# A nanobody interface with a Sulfolobaceae putative transcriptional regulator

Target sequence: MLYKLDEVIENKGWDTRKKILELLQSKEMTAYEISKILELNYSTVKYHLELLERVGLVTVKKDKRNRYLYKANNNIKILNLIDK

Starting nanobody (VHH) sequence: EVQLVESGGGVVQPGGSLRLSCAASGFTFDTNVMYWYRQAAGIERELIADISATGSALYVDSVKGRFTISRDNSENTMYLQMNSLRAEDTGLYYCAKLRDGALGLPLLSDDYAYWGQGTLVTVSS

Predicted structure:
């Protein structure tokens, strides 16, 4: 099932995705780093990151070692407008 | 400048197969989610599949099990393998990527996404 922005910010799971976004406000991180900080398993963090990626709330880059670094979208204030 | 070029469309019989390609340039392909949309005559574009930067795919129910999205990051190309084609799959197939800073799916306008010009798939007996 493909996700809309509203479905990504639905009640269940949003608390976790919000914590991920808050971490990424201060620093670009790998999924592994996020999993260690939030004490969640890697597959759970990847699931949430990919939902956020699909709706544009996070973006991805590769470092020199071909590891994926995630960062929060710079337009996070638009989310507050959508959230009402 | 971002460019997306779809190819591989054609005329097939019901039950047939086609493989579509989307050649990408002008951006870092391997860090972007890529999307396939289609549009039948008289209706709006619908999102049918997407693939994350790391290769994880999602599908709408109407194509799940019949279509496979994939990507080759070394060739900057995304693919859509379409099997068991039906008459209702007829339409113009587009690839897309989200503009920087844009939010939301489905992507319905140039304000949120870059689009290719599309490749036509016709399923007829």
């Amino acid at each position: 099932m493909l996700y809309k922005l509203d479905e990504v910010i639905e009640n269940k799971g949003w608390d976790t995705r919000k914590k991920i976004l808050e971490l990424l406000q201060s620093k670009e991180m790998t999924a592994y780093e996020i999993s260690k900080i939030l004490e969640l398993n890697y597959s759970t963090v990847k699931y949430h990151l990919e939902l956020l990626e699909r709706v544009g709330l996070v973006t991805v880059k590769k470092d020199k070692r071909n590891r994926y670094l995630y960062k929060a979208n710079n337009n996070i204030k638009i989310l507050n407008l959508i959230d009402k | 400048e971002v460019q997306l070029v779809e190819s591989g469309g054609g005329v097939v019989q019901p039950g047939g197969s086609l493989r579509l390609s989307c050649a990408a340039s002008g951006f870092t392909f391997d860090t972007n989610v890529m999307y396939w949309y289609r549009q039948a005559a008289g209706i709006e574009r619908e999102l049918i599949a997407d693939i994350s930067a790391t290769g994880s795919a999602l599908y709408v129910d109407s194509v799940k099990g019949r279509f496979t999205i994939s990507r080759d990051n070394s060739e900057n190309t995304m693919y859509l393998q379409m099997n068991s084609l039906r008459a209702e799959d007829t339409g113009l197939y587009y690839c897309a990527k989200l503009r920087d800073g844009a939010l939301g799916l489905p992507l319905l306008s140039d304000d949120y996404a870059y689009w290719g010009q599309g490749t036509l798939v016709t399923v007829s007996s």

The site centers on the target's helical residues E50, E53, R54 and V55, flanked by strand residues and the N-terminal segment. Numbering is sequential along each chain, and edits always belong to the binder. All structures and binding changes here come from computation, not measurement.

## CDR2 and CDR3 beside the helix

Problem: Suppose A57->P + G104->L were present. Binder A57 grazes target R54, and G104 shares a backbone hydrogen bond with target V55. Would predicted binding be poorer than at the start?

Solution: No, better, and this variant becomes the current lead. P57 makes no steady contact, while L104 keeps the bond and packs against V55. Added nonpolar contact or a stiffer CDR2 may help.

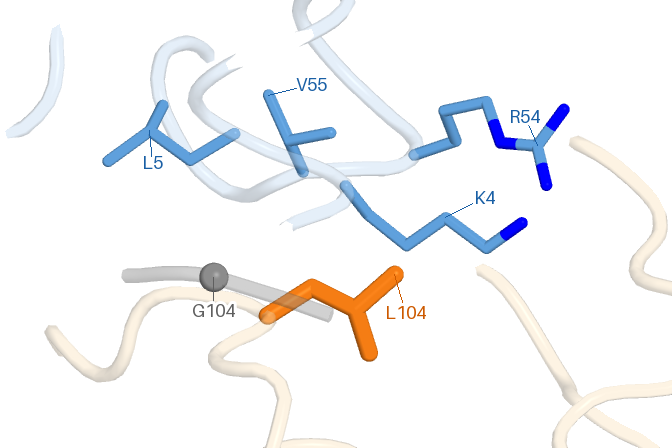
G104->L near target L5 and V55, with the old side chain gray, the new one orange and target residues blue. Each close-up shows one of several predicted models, with close polar atoms joined by dashes; some don't hold up in repeat predictions, and the text doesn't count them.

## CDR1 over the helix

Problem: Binder V33 rests on target E53 and R54. Explain whether V33->I gains or loses predicted affinity against the current lead.

Solution: It gains predicted affinity and is carried forward. I33 touches the same pair, and its extra carbon probably fills the space better. Contacts also appear elsewhere with target L5, D6 and V60.

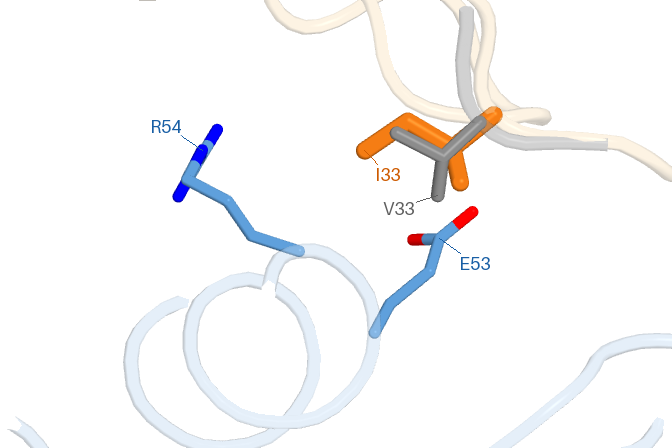
V33->I beside target E53 and R54.

Problem: Binder I33 lies against target E53 and R54. Tell me whether I33->E leaves modelled binding better or worse.

Solution: Far worse, so I33 stays. No reliable pose emerges, but a carboxylate beside target E53 would plausibly be repelled.

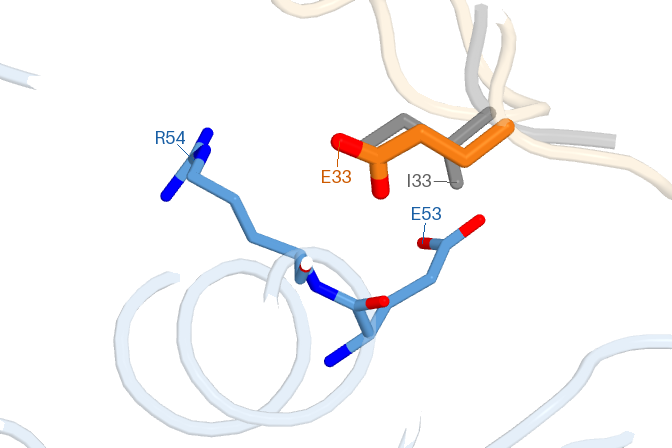
I33->E with target E53 and R54.

## The CDR1 and CDR3 flanks

Problem: Suppose T31->P + L104->G were present. Binder T31 touches target V60 and K61, while L104 packs against target V55 and forms backbone bonds with it and L5. Would predicted binding be poorer?

Solution: Yes, and neither edit is kept. P31 adds target Y68, but G104 retains only the V55 bond. Losing leucine's packing may be the cost, though proline could contribute.

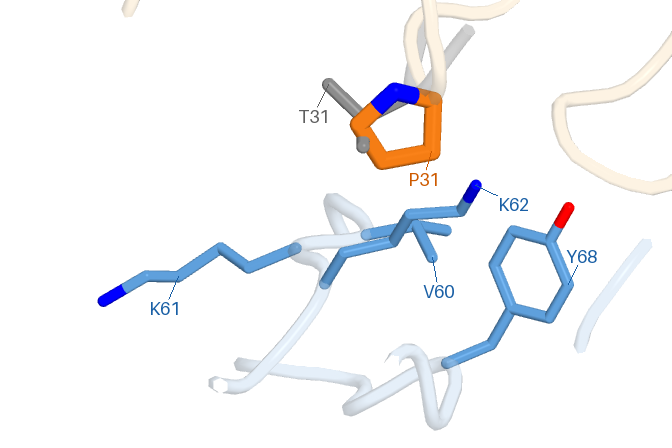
T31->P near target V60, K61 and Y68.

Problem: Binder L104 contacts target L5 and V55. Explain whether L104->M gains or loses affinity in the model.

Solution: Neither; predicted affinity is about the same, and L104 stays. Methionine preserves the backbone bonds and V55 packing, suggesting that either nonpolar side chain serves.

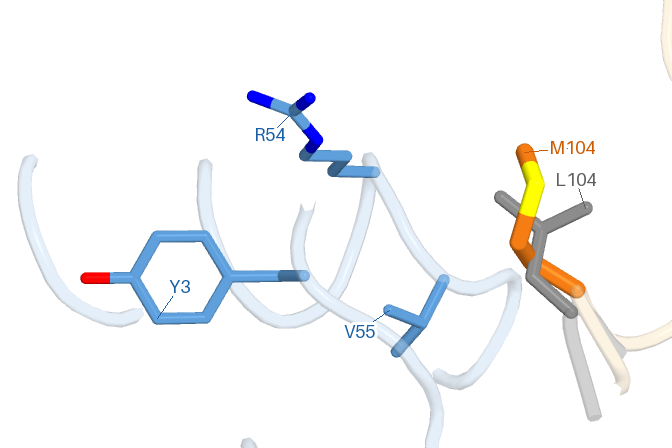
L104->M near target Y3, R54 and V55.

## CDR2 at the helix glutamates

Problem: Binder S52 grazes target E50 and E53. Binder A53 touches target V60 and bonds to E53 through its backbone. Tell me whether S52->R + A53->R leaves predicted binding better or worse.

Solution: Far worse, and the current lead stands. The model finds no dependable pose. Two arginines may be too bulky here, despite complementing the glutamates' charge.

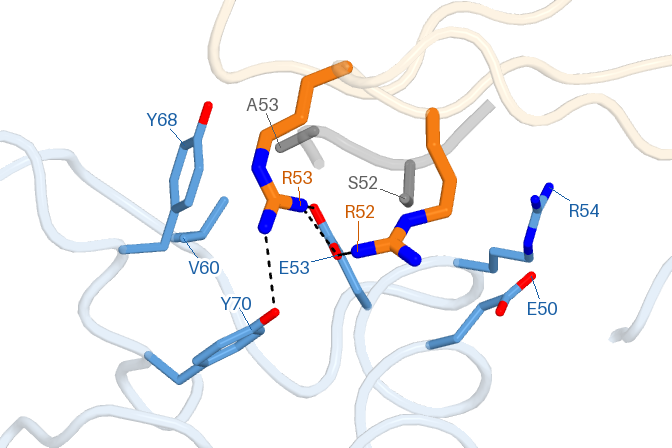
S52->R + A53->R near target E50, E53 and V60.

Problem: Suppose S52->K + A53->Y replaced the same small residues facing target E50, E53 and V60. Would the binder be expected to bind more poorly?

Solution: Yes, far more poorly, so both edits are dropped. K52 forms a salt bridge with target E53, and Y53 contacts target E53, V60 and Y68. However, hydrogen bonds to target K46, E50 and L5 disappear, suggesting that bulk displaces neighboring contacts.

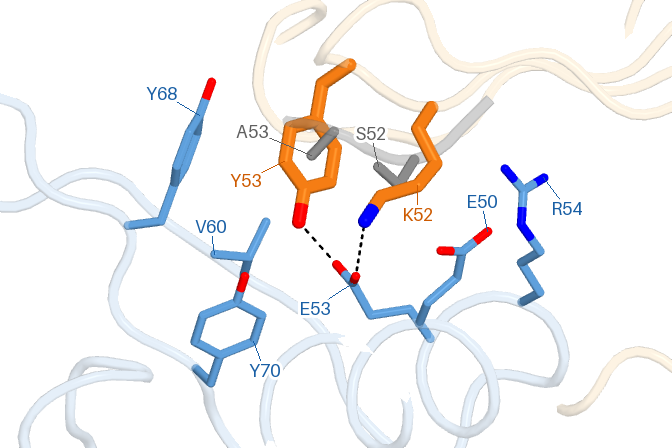
S52->K + A53->Y near target E50, E53 and Y68.

Problem: Binder S52 only brushes target E50 and E53. Explain whether S52->T gains or loses predicted affinity.

Solution: It gains predicted affinity and becomes the current lead. T52 packs against both glutamates. One added methyl group probably improves the fit without crowding.

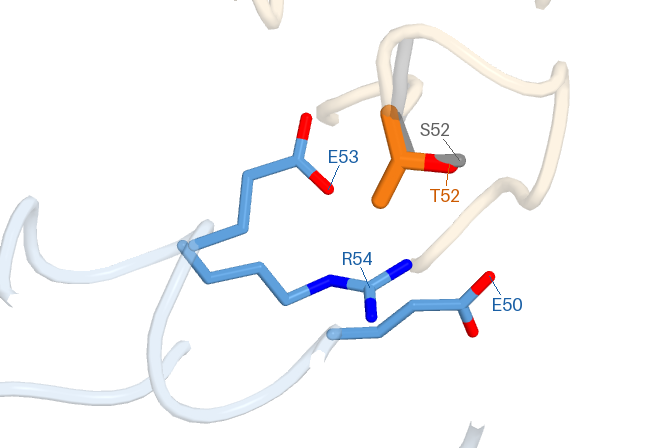
S52->T beside target E50 and E53.

Problem: Binder D30 forms a salt bridge with target K62, and T52 rests on target E50 and E53. Tell me whether D30->L + T52->R leaves computed binding better or worse.

Solution: Far worse, and neither is kept. L30 scarcely reaches K62. R52 bridges both glutamates but approaches the positive target R54, while binder I33 and A53 lose their E53 contacts. Crowding, repulsion and the lost K62 bridge could all contribute.

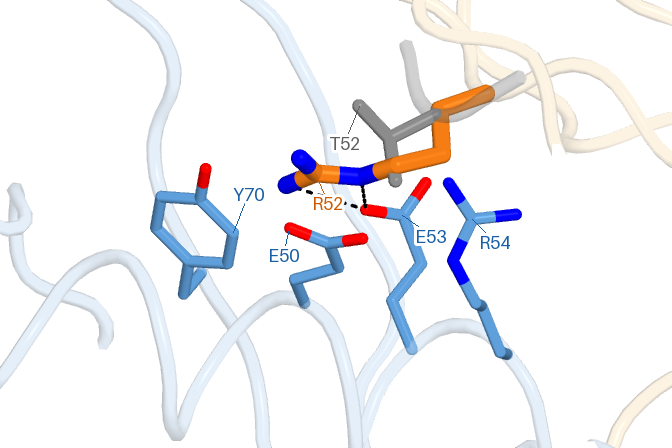
T52->R among target E50, E53 and R54.

## The target's terminal regions

Problem: Suppose L58->F + G101->A were present. Binder L58 touches target L2, Y3 and R54, and the G101 backbone bonds to target N73 and N75. Would predicted binding be poorer?

Solution: Yes, so the current lead stands. F58 loses L2, A101 merely grazes N75, the pose shifts, and binder L104 loses its bond to target V55. The loop may need glycine's flexibility, but the two edits' effects cannot be separated.

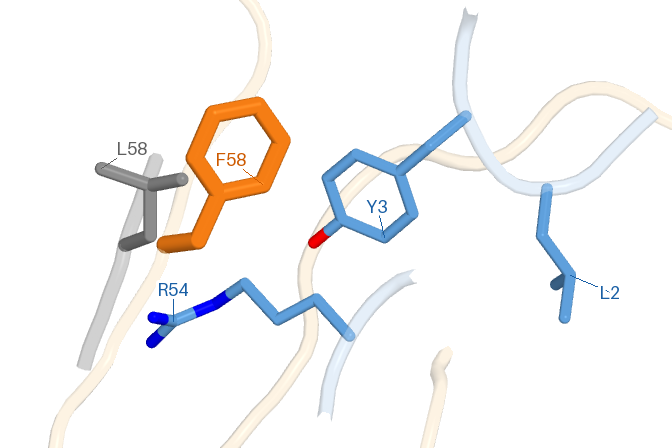
L58->F near target L2, Y3 and R54.

Problem: Binder L105 leans on target L5. Explain whether L105->V gains or loses modelled affinity.

Solution: Neither; modelled affinity is roughly conserved, and L105 stays. V105 has no steady contact, while binder L103 picks up target I78. The L5 contact seems dispensable or compensated.

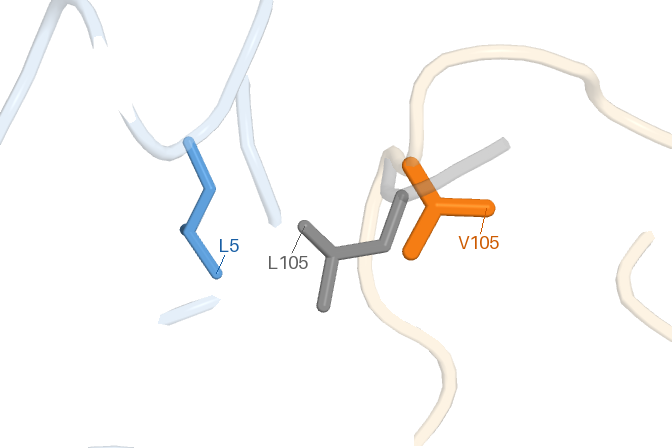
L105->V beside target L5.

## The center of the site

Problem: Binder T52 sits against target E50 and E53. Tell me whether T52->G leaves predicted binding better or worse.

Solution: Far worse, so T52 remains. G52 hardly meets E53, and binder S56 loses its backbone bond to target R54. Glycine probably leaves a gap and loosens the loop.

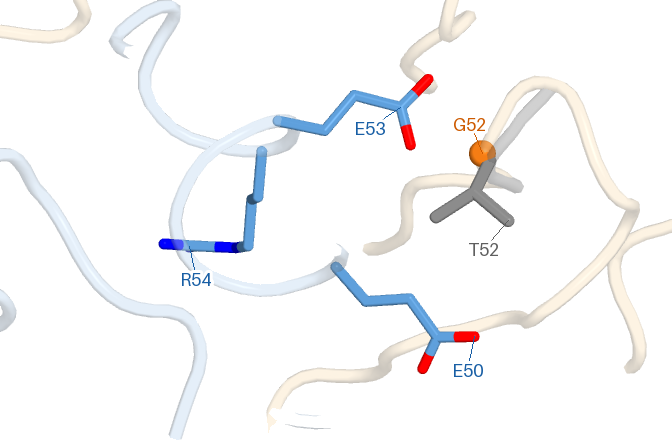
T52->G near target E50, E53 and R54.

Problem: Suppose I33->A + D50->S were present. Binder I33 touches target E53 and R54, and D50 forms a salt bridge with that arginine. Would modelled binding be poorer?

Solution: Yes, and both edits are dropped. A33 touches only E53, and S50 offers R54 a hydrogen bond in place of the bridge. Reduced packing and charge pairing around R54 likely explain the loss.

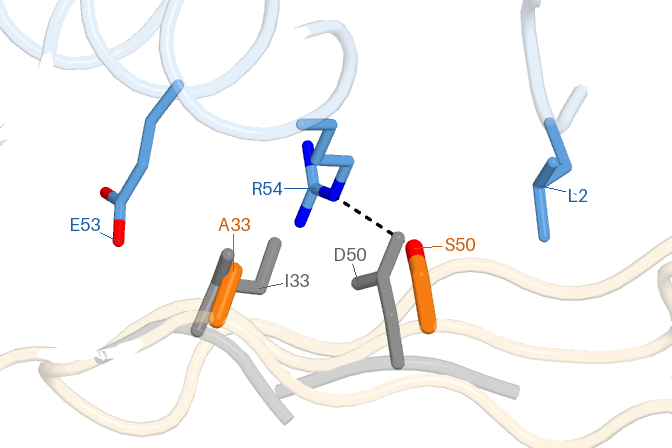
I33->A + D50->S near target L2, E53 and R54.

## The N-terminal rim

Problem: Binder L98 grazes target G56, and L105 touches target L5. Explain whether L98->S + L105->W gains or loses predicted affinity.

Solution: It loses predicted affinity and is set aside. S98 has no stable contact, W105 still touches L5, and binder L103 loses target L57. Either edit might reshape CDR3, but the contacts leave the cause unclear.

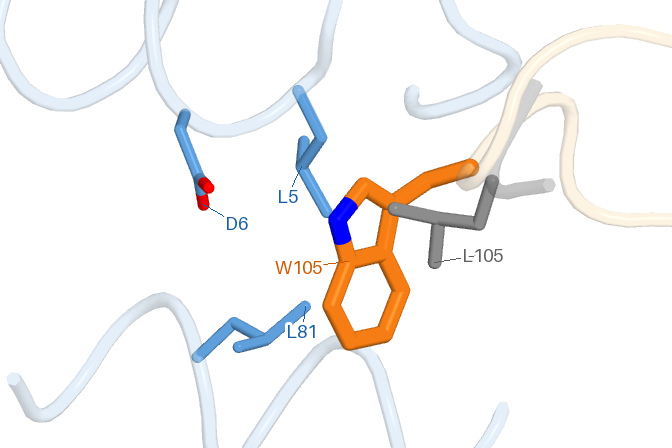
L105->W near target L5, D6 and L81.

Problem: Binder L58 meets target L2, Y3 and R54. Tell me whether L58->W leaves computed binding better or worse.

Solution: Neither; computed binding looks about equal, and L58 stays. W58 trades target L2 for M1 while keeping Y3 and R54, so this rim appears to have room for a large ring.

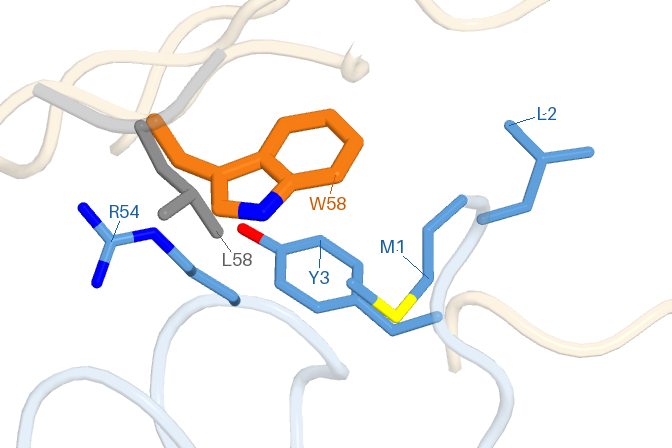
L58->W near target M1, L2, Y3 and R54.

## Between helix and strands

Problem: Suppose A53->K were present. Binder A53 touches target V60 and makes a backbone bond to target E53. Would predicted binding be poorer?

Solution: Yes, far poorer, so A53 stays. K53 adds a salt bridge to E53 and contacts with target Y68 and Y70, while binder T54 loses its bond to target K46. These contacts hardly explain so large a drop, though confining a long, charged side chain may be costly.

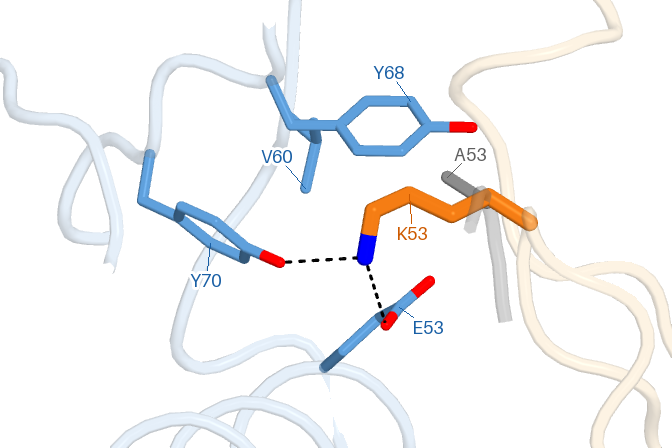
A53->K among target E53, V60, Y68 and Y70.

## The whole interface

The best design carries V33->I + S52->T + A57->P + G104->L and is predicted to bind far better than the start, with a confidently modelled interface.

Final sequence: EVQLVESGGGVVQPGGSLRLSCAASGFTFDTNIMYWYRQAAGIERELIADITATGSPLYVDSVKGRFTISRDNSENTMYLQMNSLRAEDTGLYYCAKLRDGALLLPLLSDDYAYWGQGTLVTVSS

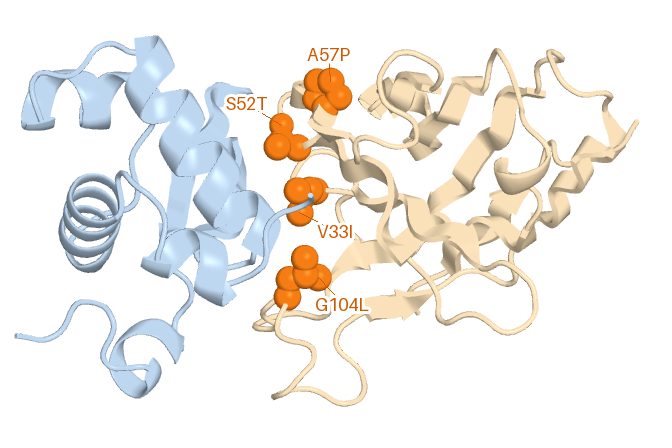
The final complex, with the target pale blue, the binder pale orange and side chains that differ from the start as orange spheres.

The predictions favor a close fit against target E50, E53 and R54, with isoleucine at binder position 33, threonine at 52 and a small alanine at 53. Leucine or methionine at 104 suits target V55. Paired edits more tentatively support P57, the D30 and D50 salt bridges to target K62 and R54, and G101 beside target N73 and N75. Binder positions 58 and 105 tolerate some nonpolar alternatives.

The predictions disfavor glutamate at 33, glycine at 52, and long or bulky residues at 52 and 53, even when they form new salt bridges with the target's glutamates.